The target is the SUF system NifU family Fe-S cluster assembly protein from Mesoplasma.

Target sequence: MTRDMKHDRQLLMDHYTKPENKGFNPNQKGYQKRLKSDSCADELTIQILSHDNVIDEIKFEGSACVIATSSFDLLINLLKGKNYTEAMDLLTTYEDMIQTGNINEEKLQDLVIFSNVHKQKNRWKCAQLGANGVIEFINSENIEK

Starting minibinder sequence: SSEELDEDLEEMLEKMKKLPPKDIREILELFKELYEDNGDDGDDDDELFYKRLLKKVNKYLNQ

Predicted structure:
Amino acid sequence: MTRDMKHDRQLLMDHYTKPENKGFNPNQKGYQKRLKSDSCADELTIQILSHDNVIDEIKFEGSACVIATSSFDLLINLLKGKNYTEAMDLLTTYEDMIQTGNINEEKLQDLVIFSNVHKQKNRWKCAQLGANGVIEFINSENIEK
Amino acid sequence: SSEELDEDLEEMLEKMKKLPPKDIREILELFKELYEDNGDDGDDDDELFYKRLLKKVNKYLNQ
């Protein structure tokens, strides 16, 4: 195994305590949606700015657990700049890892630190809360076409 | 090095102390999973870091 665990611990902490993508862009509203899970107290509201089927920005606000916050913040960093096809491929690859433990480090990069979540089904909803929100956005854009 | 480990340990502990106990426990579980995911090839320093952090956090939470 070649991952640096000091780095991975720092990633987890930094993306929970100092998430890069928390805080809405005040100058543009974009797509906004409140995400809520019936089985946990996590509440996230996402803001998505996009242009020509490319994700420009994803921001979030709210209160969520460590997994929900840190995994989503890392996921956003990979989603920015992707077109909807690329984003959907990344999102489904991520959710496959969460559900089955299948690791694609080339695509998922630092997200692989969450691979063992698949062993704990009670954590799947938290780990997928933000990802499901972005999938829902992309699906809604396809309907509006 | 032992000095770097001690500095890293204290830095992490101070960050955790700013969080509610529920979050601290969740982070420790995730750190344990990171350590276990490395399998048999895990660095002895990584195992030592986790075990020392766990001991200090448990002492803090039980005060």

All structures and binding outcomes here are computed predictions, not measurements.

Does the binder with E33G and L34M bind more tightly than the starting design, more loosely, or the same?

Result: Tighter, the prediction says. M34 keeps the leucine's contact with target I113 and trades target D8 and R9 for L12, plausibly a better match for a flexible, nonpolar side chain. G33 gives up a hydrogen bond to target Q120 but retains the backbone one to N116. Neither substitution is tested alone, and both carry forward into the new parent, the best design so far.

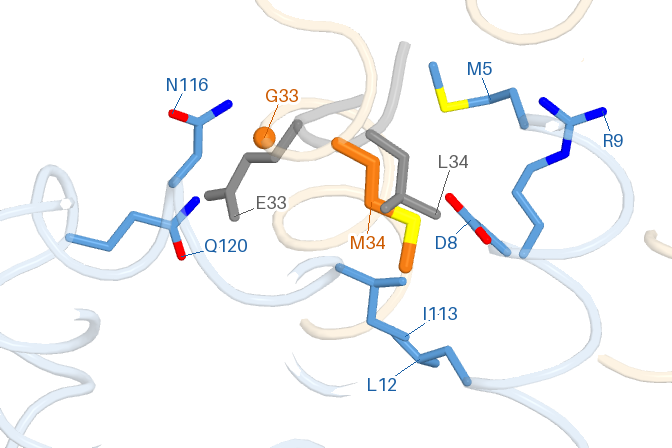
L34M and E33G near target L12, I113, N116 and Q120, with old side chains in gray, new ones in orange and target residues in blue. These views use one predicted model apiece and draw its polar contacts as dashes; some don't hold up in repeat predictions, and the text doesn't count them.

Were the binder to carry D8Y, F31Y, M34S and F49H, how would it fare against the parent?

Result: Likely far worse. The variant cannot be placed reliably on the target, so there are no new contacts to read. Removing the charge that pairs with target K6, while making three nonpolar contact residues more polar, may simply take away too much.

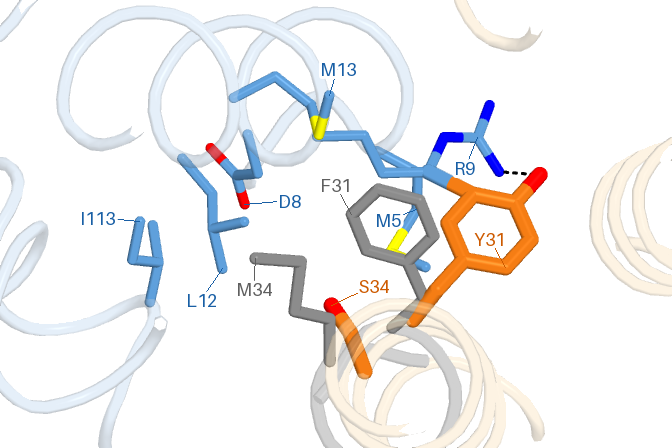
M34S and F31Y, with target R9, L12, M13 and I113.

Is the variant with D8L, E26Q, E36N and F49I a stronger or weaker binder than the parent?

Result: Predicted to be much weaker. Binder E26 forms a salt bridge with target R123 and hydrogen bonds to the backbone of V66 and I67. Of those bonds, neutral Q26 keeps only the one to V66. Binder L8 loses the salt bridge to target K6, and I49 shifts from target R9 to K6. The lost charge pairs are plausible culprits.

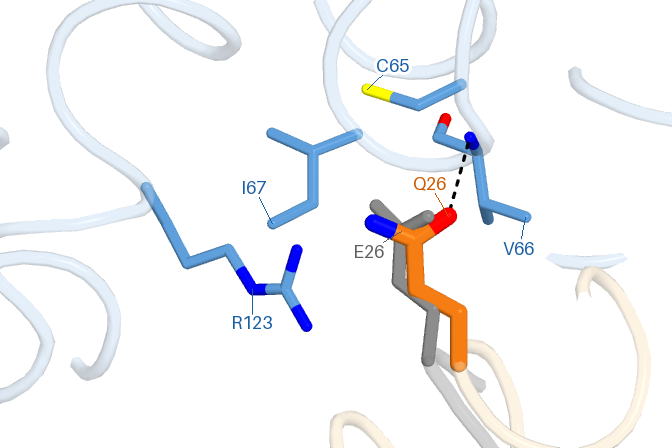
E26Q beside target C65, V66, I67 and R123.

What is the verdict on Y35L with D40A: tighter, looser or the same?

Result: About the same in predicted binding. L35 rests against target M5, which the tyrosine only grazes, and binder loop position 40 has no lasting contact either way. The added packing brings no clear benefit, so the parent stays.

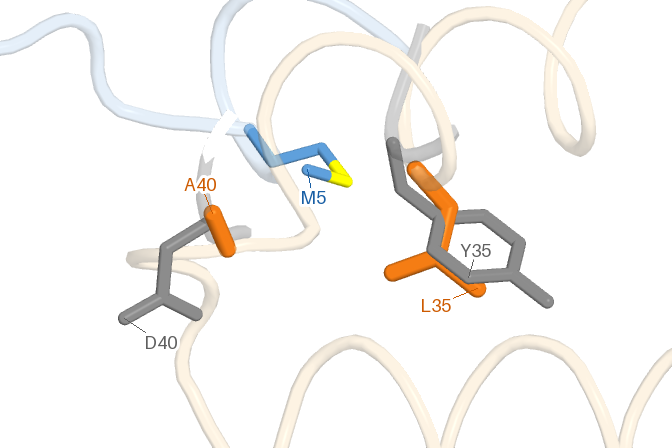
Y35L and D40A, with target M5.

How would a binder carrying K15R, Y35L, D37A and V57A compare with the parent?

Result: It is expected to bind better. Where K15 hydrogen bonds to target Q10, R15 also bonds to T17, lies against M13 and forms a salt bridge with D14. Arginine's broad, charged tip suits this polar stretch of target helix. Binder L35 meets target M5 and A37 meets target N116, while A57 makes no steady contact. Binder M34 loses its contacts with target L12 and I113. R15 looks like the main contributor, though it is not isolated. All four substitutions join the parent.

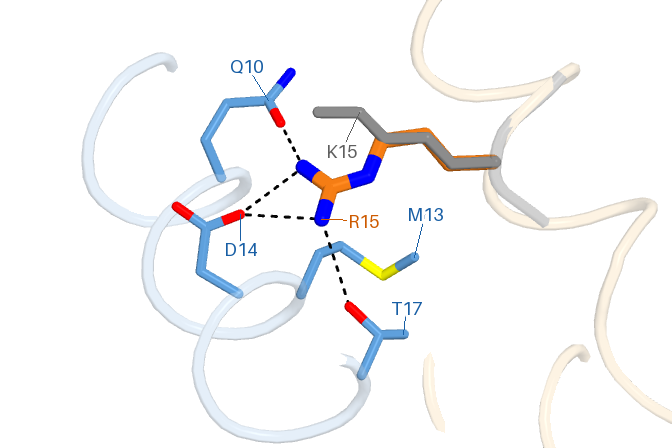
K15R alongside target Q10, M13, D14 and T17.

Do D6Q and D45P make a stronger or weaker binder?

Result: Neither, with modelled binding about level with the parent's. These binder positions, in the first and third helices, have no steady hold on the target before or after. The parent is kept.

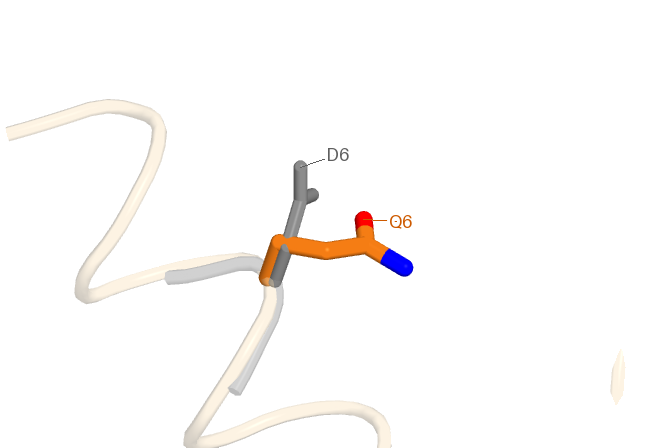
D6Q, with no target residue near enough to show.

Tighter, looser or unchanged: what do L9V and K55R do to binding?

Result: Essentially unchanged in the prediction. Both substitutions preserve the side chain's character, and neither position engages the target. A salt bridge appears between binder D46 and target R9 without evident benefit.

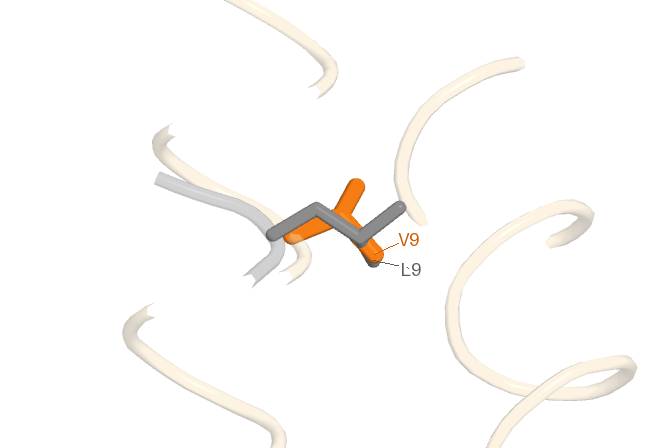
L9V, with no target residue in drawing range.

If the binder took on M16E and I27V, how would it fare?

Result: Likely far worse than the parent. V27 keeps the isoleucine's contacts with target M13 and V66. Binder M16 only brushes target M13, E16 has no stable contact, and binder M12 loses target R9. These small shifts hardly explain so large a drop. A charge at position 16 might disturb the binder's own packing.

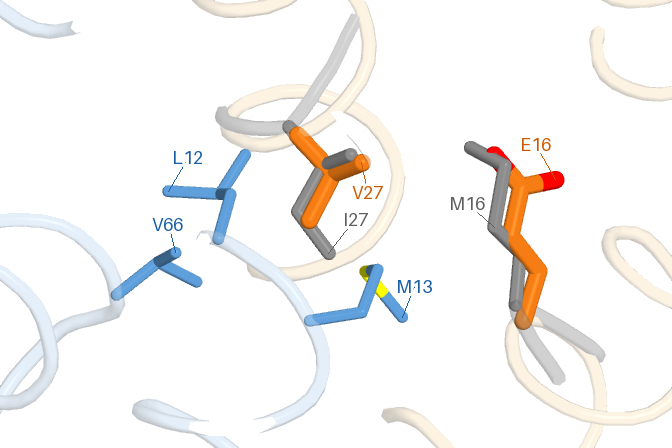
I27V and M16E near target L12, M13 and V66.

Is the F31Y and N38I variant stronger or weaker than the parent?

Result: Neither, as computed. Y31 keeps an aromatic ring against target R9 and L12, adding a hydrogen bond to the R9 backbone but losing M13. Binder position 38 skims target M5 in both versions. Since tyrosine is tolerated here, it probably does not by itself explain the earlier large loss that included F31Y.

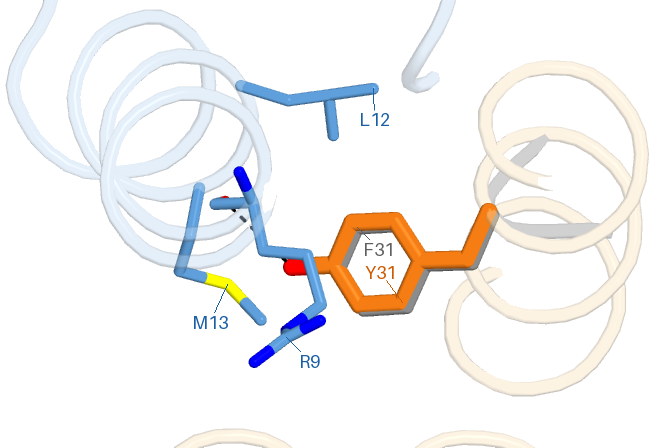
F31Y with target R9, L12 and M13.

What is the call on I27V with L30I: tighter, looser or the same?

Result: About the same predicted affinity. V27 still touches target M13 and V66, and I30 keeps the leucine's partners, target L12, V66 and I67. This nonpolar patch seems to accept similar aliphatic shapes. That also points to M16E as the likelier problem in its earlier pairing with I27V.

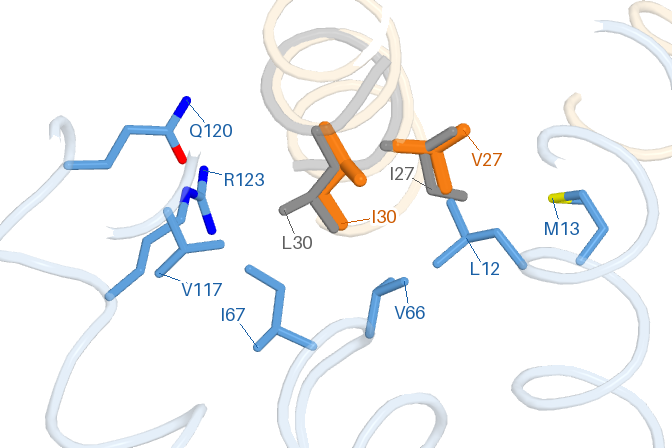
L30I and I27V among target L12, M13, V66 and I67.

Were the binder to carry R15N, F31H, L35G and A37D, where would it stand?

Result: Likely far below the parent. The short N15 loses arginine's bonds to target Q10, D14 and T17. H31 holds target R9 but lets go of L12 and M13, and G35 has no side chain to offer target M5. Binder D37 gains a salt bridge with target K119, apparently too little to offset the lost bonds and packing.

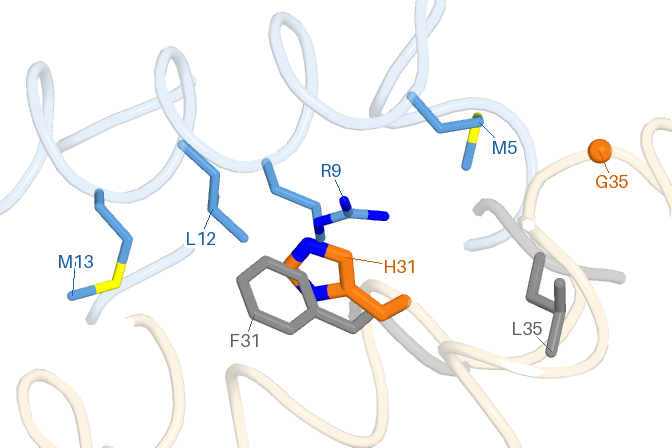
F31H and L35G, with target M5, R9, L12 and M13.

Does combining E26D, M34Q, E36H and D46Y strengthen or weaken binding?

Result: The prediction is much weaker binding. D26 keeps the salt bridge to target R123 but, one carbon shorter, loses the backbone hydrogen bonds to V66 and I67. Binder Q34 exchanges packing against target D8 and R9 for a bond to the I113 backbone, while Y46 stays on target M5. Reach may matter as well as charge at position 26, although the other substitutions could share the blame.

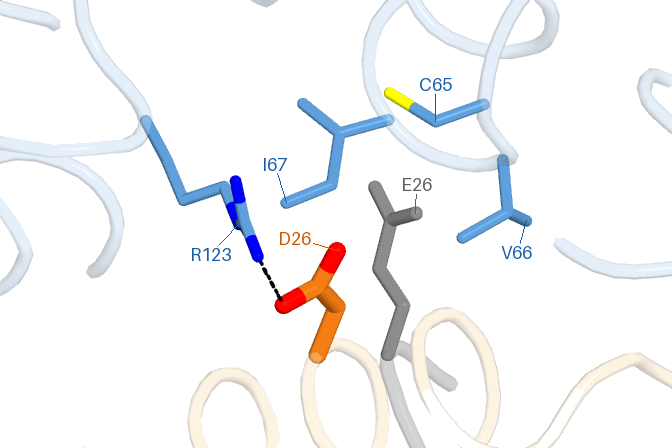
E26D next to target C65, V66, I67 and R123.

Is binding tighter, looser or the same with E7R and K32R?

Result: Computed to be about the same. Neither binder position makes a lasting target contact before or after, which probably explains why even the charge reversal at position 7 is tolerated.

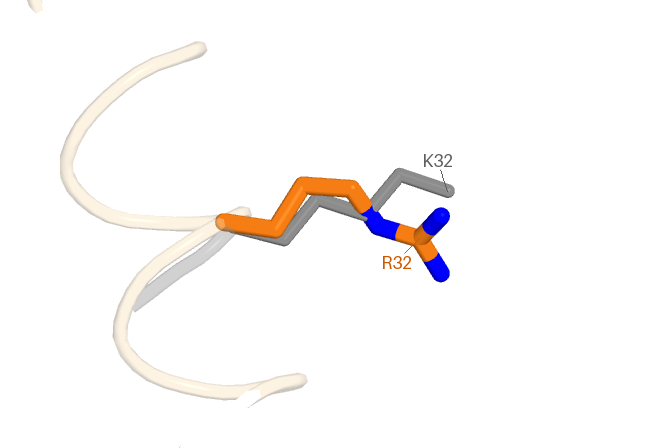
K32R, with no target residue close enough to draw.

How would the binder do with D8I, L30F, G33E and M34Q?

Result: Likely much worse than the parent. I8 gives up the salt bridge to target K6. The bulkier F30 reaches target F114 but leaves V66, and Q34 again replaces packing with a bond to the target I113 backbone. Binder E33 pairs with target R123 while E26 loses that partner, suggesting that the two acids compete.

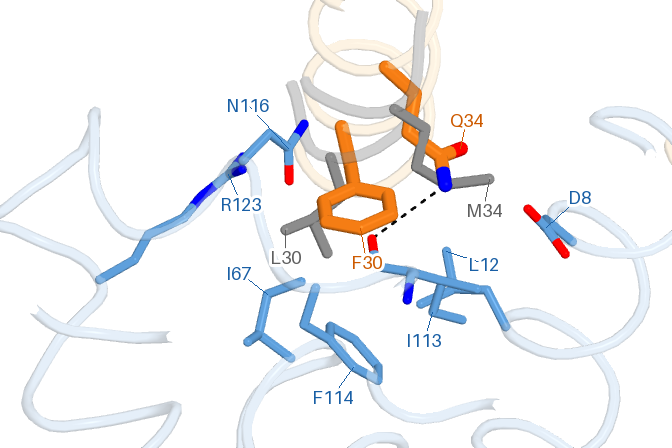
L30F and M34Q amid target L12, I67, I113 and F114.

Is a variant with D23E, E29D, L30W and F49M a stronger or weaker binder?

Result: Far weaker, by prediction. W30 leaves target V66 and I67 for contacts that include D8, R9 and I113, and neighboring binder F31 loses target L12 and M13. The large ring may be crowding the nonpolar center. Binder E23 also loses the aspartate's hydrogen bond to target Y16. D29 adds a salt bridge to target R123, and M49 stays on target R9.

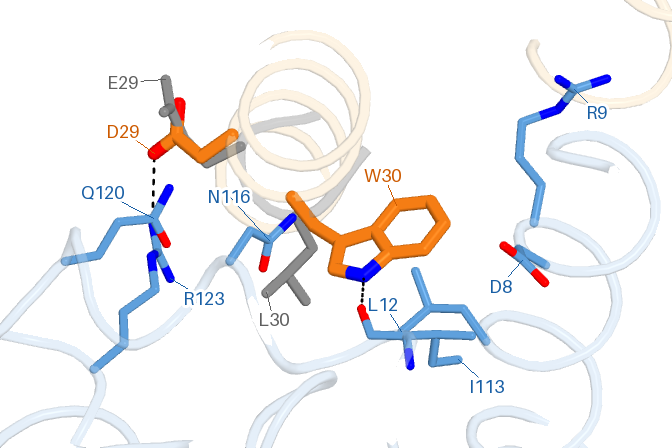
L30W and E29D, with target R9, L12, I113 and R123.

What is the verdict on E29D with D40A: tighter, looser or the same?

Result: Much the same modelled binding. D29 keeps its backbone hydrogen bond to target Q120 and adds packing and a salt bridge with R123, while binder A40 makes no steady contact. Salt bridges often yield little because both charges must shed water, which may be the case here.

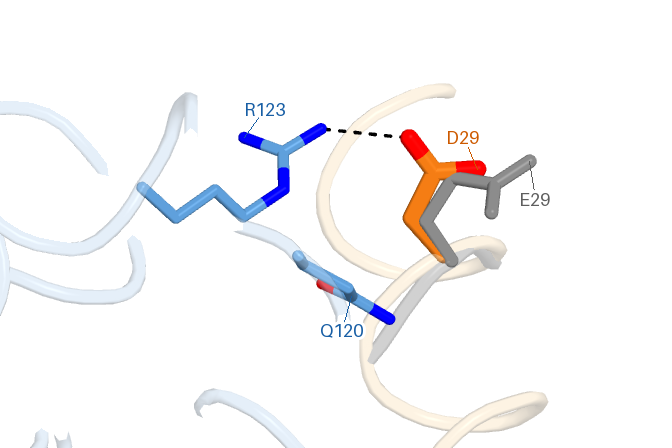
E29D beside target Q120 and R123.

Were I27Y, F31M, A37H and F49W introduced together, how would the binder fare?

Result: Likely worse than the parent. Y27 gains target L12 and a bond to the R9 backbone but loses V66. M31 keeps only target R9 from the phenylalanine's partners. Binder H37 finds target I103 and S115, and W49 remains on target R9. The gains seem not to cover the altered central packing and the loss of binder D8's salt bridge to target K6.

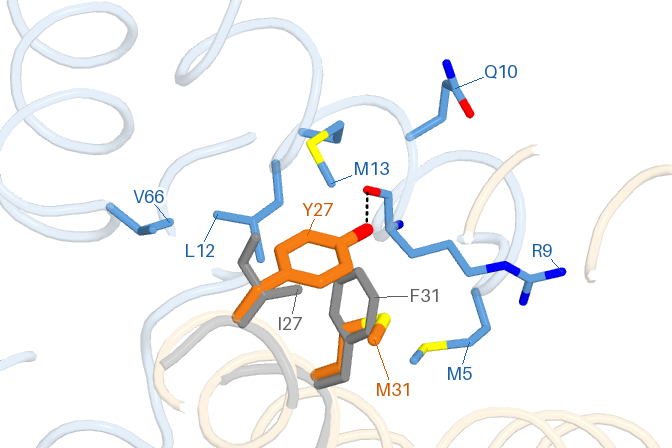
I27Y and F31M near target R9, L12, M13 and V66.

Is the E29D and E47G variant stronger or weaker than the parent?

Result: Neither, with predicted binding about on par. D29 again pairs with target R123 to no clear advantage, and binder position 47 has no steady target contact as glutamate or glycine.

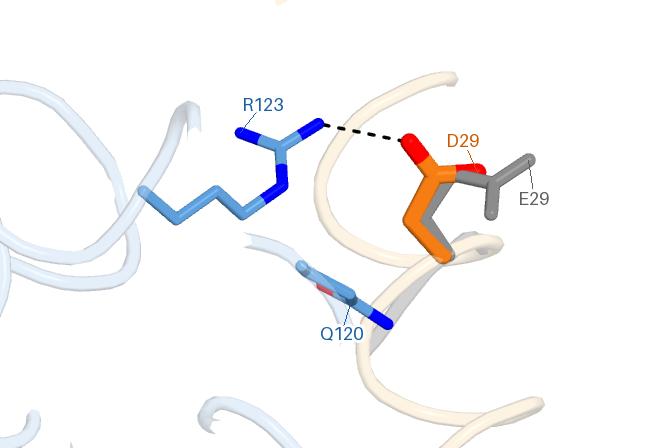
E29D with target Q120 and R123.

Do E29D and G42P leave binding tighter, looser or the same?

Result: Expected to be about the same. D29 keeps the backbone bond to target Q120 and adds the R123 salt bridge. Proline restricts a backbone far more than glycine does, but this binder loop position does not engage the target in either form.

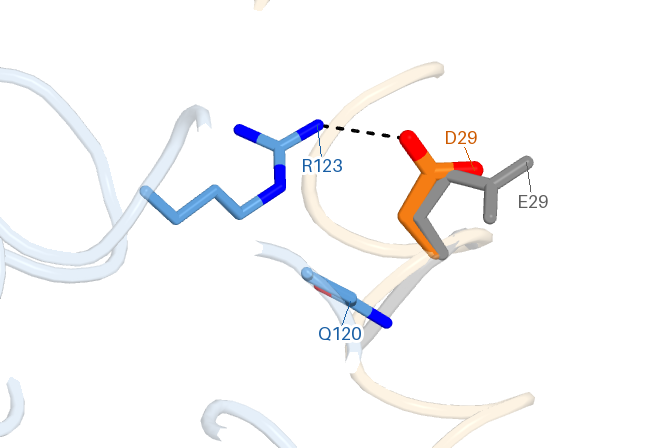
E29D shown against target Q120 and R123.

The best design overall carries K15R, E33G, L34M, Y35L, D37A and V57A. It is predicted to bind far better than the starting design, with a confidently modelled interface.

Final sequence: SSEELDEDLEEMLERMKKLPPKDIREILELFKGMLEANGDDGDDDDELFYKRLLKKANKYLNQ

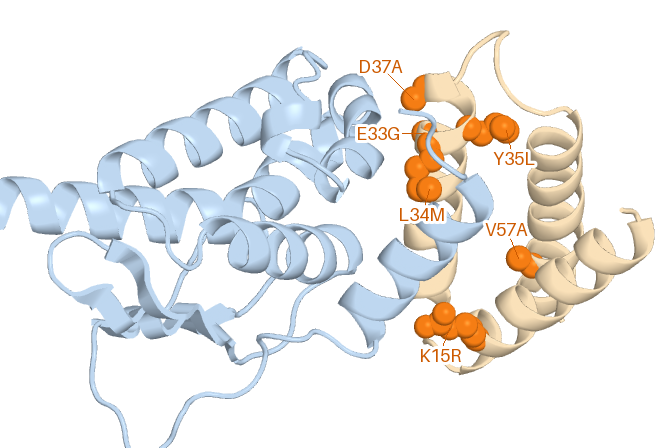
The whole final complex, with the target in pale blue, the binder in pale orange and side chains that differ from the start as orange spheres.

The predictions favor a nonpolar center on the binder's second helix. Modest aliphatic side chains at 27 and 30 cover target L12, M13, V66 and I67, and phenylalanine or tyrosine at 31 lies against target R9 and L12. Methionine at 34, leucine at 35 and small residues at 33 and 37 complete the face toward target M5 and N116, though their benefit appears only in combination.

Around that center, the favored polar residues have both the charge and the reach for their partners: arginine at 15 for target Q10, D14 and T17, and glutamate at 26 for target R123 and the backbone of V66 and I67. The best design also keeps aspartates at 8 and 23, facing target K6 and Y16 respectively.

The predictions argue against large rings at 27 or 30, a shorter or neutral residue at 26, a short one at 15, an acid at 16, histidine or methionine at 31, polar residues at 34 and loss of the acid at 8. Each warning is inferred from variants with several substitutions. An extra salt bridge from position 29, or changes confined to positions that do not touch the target, offer little predicted gain.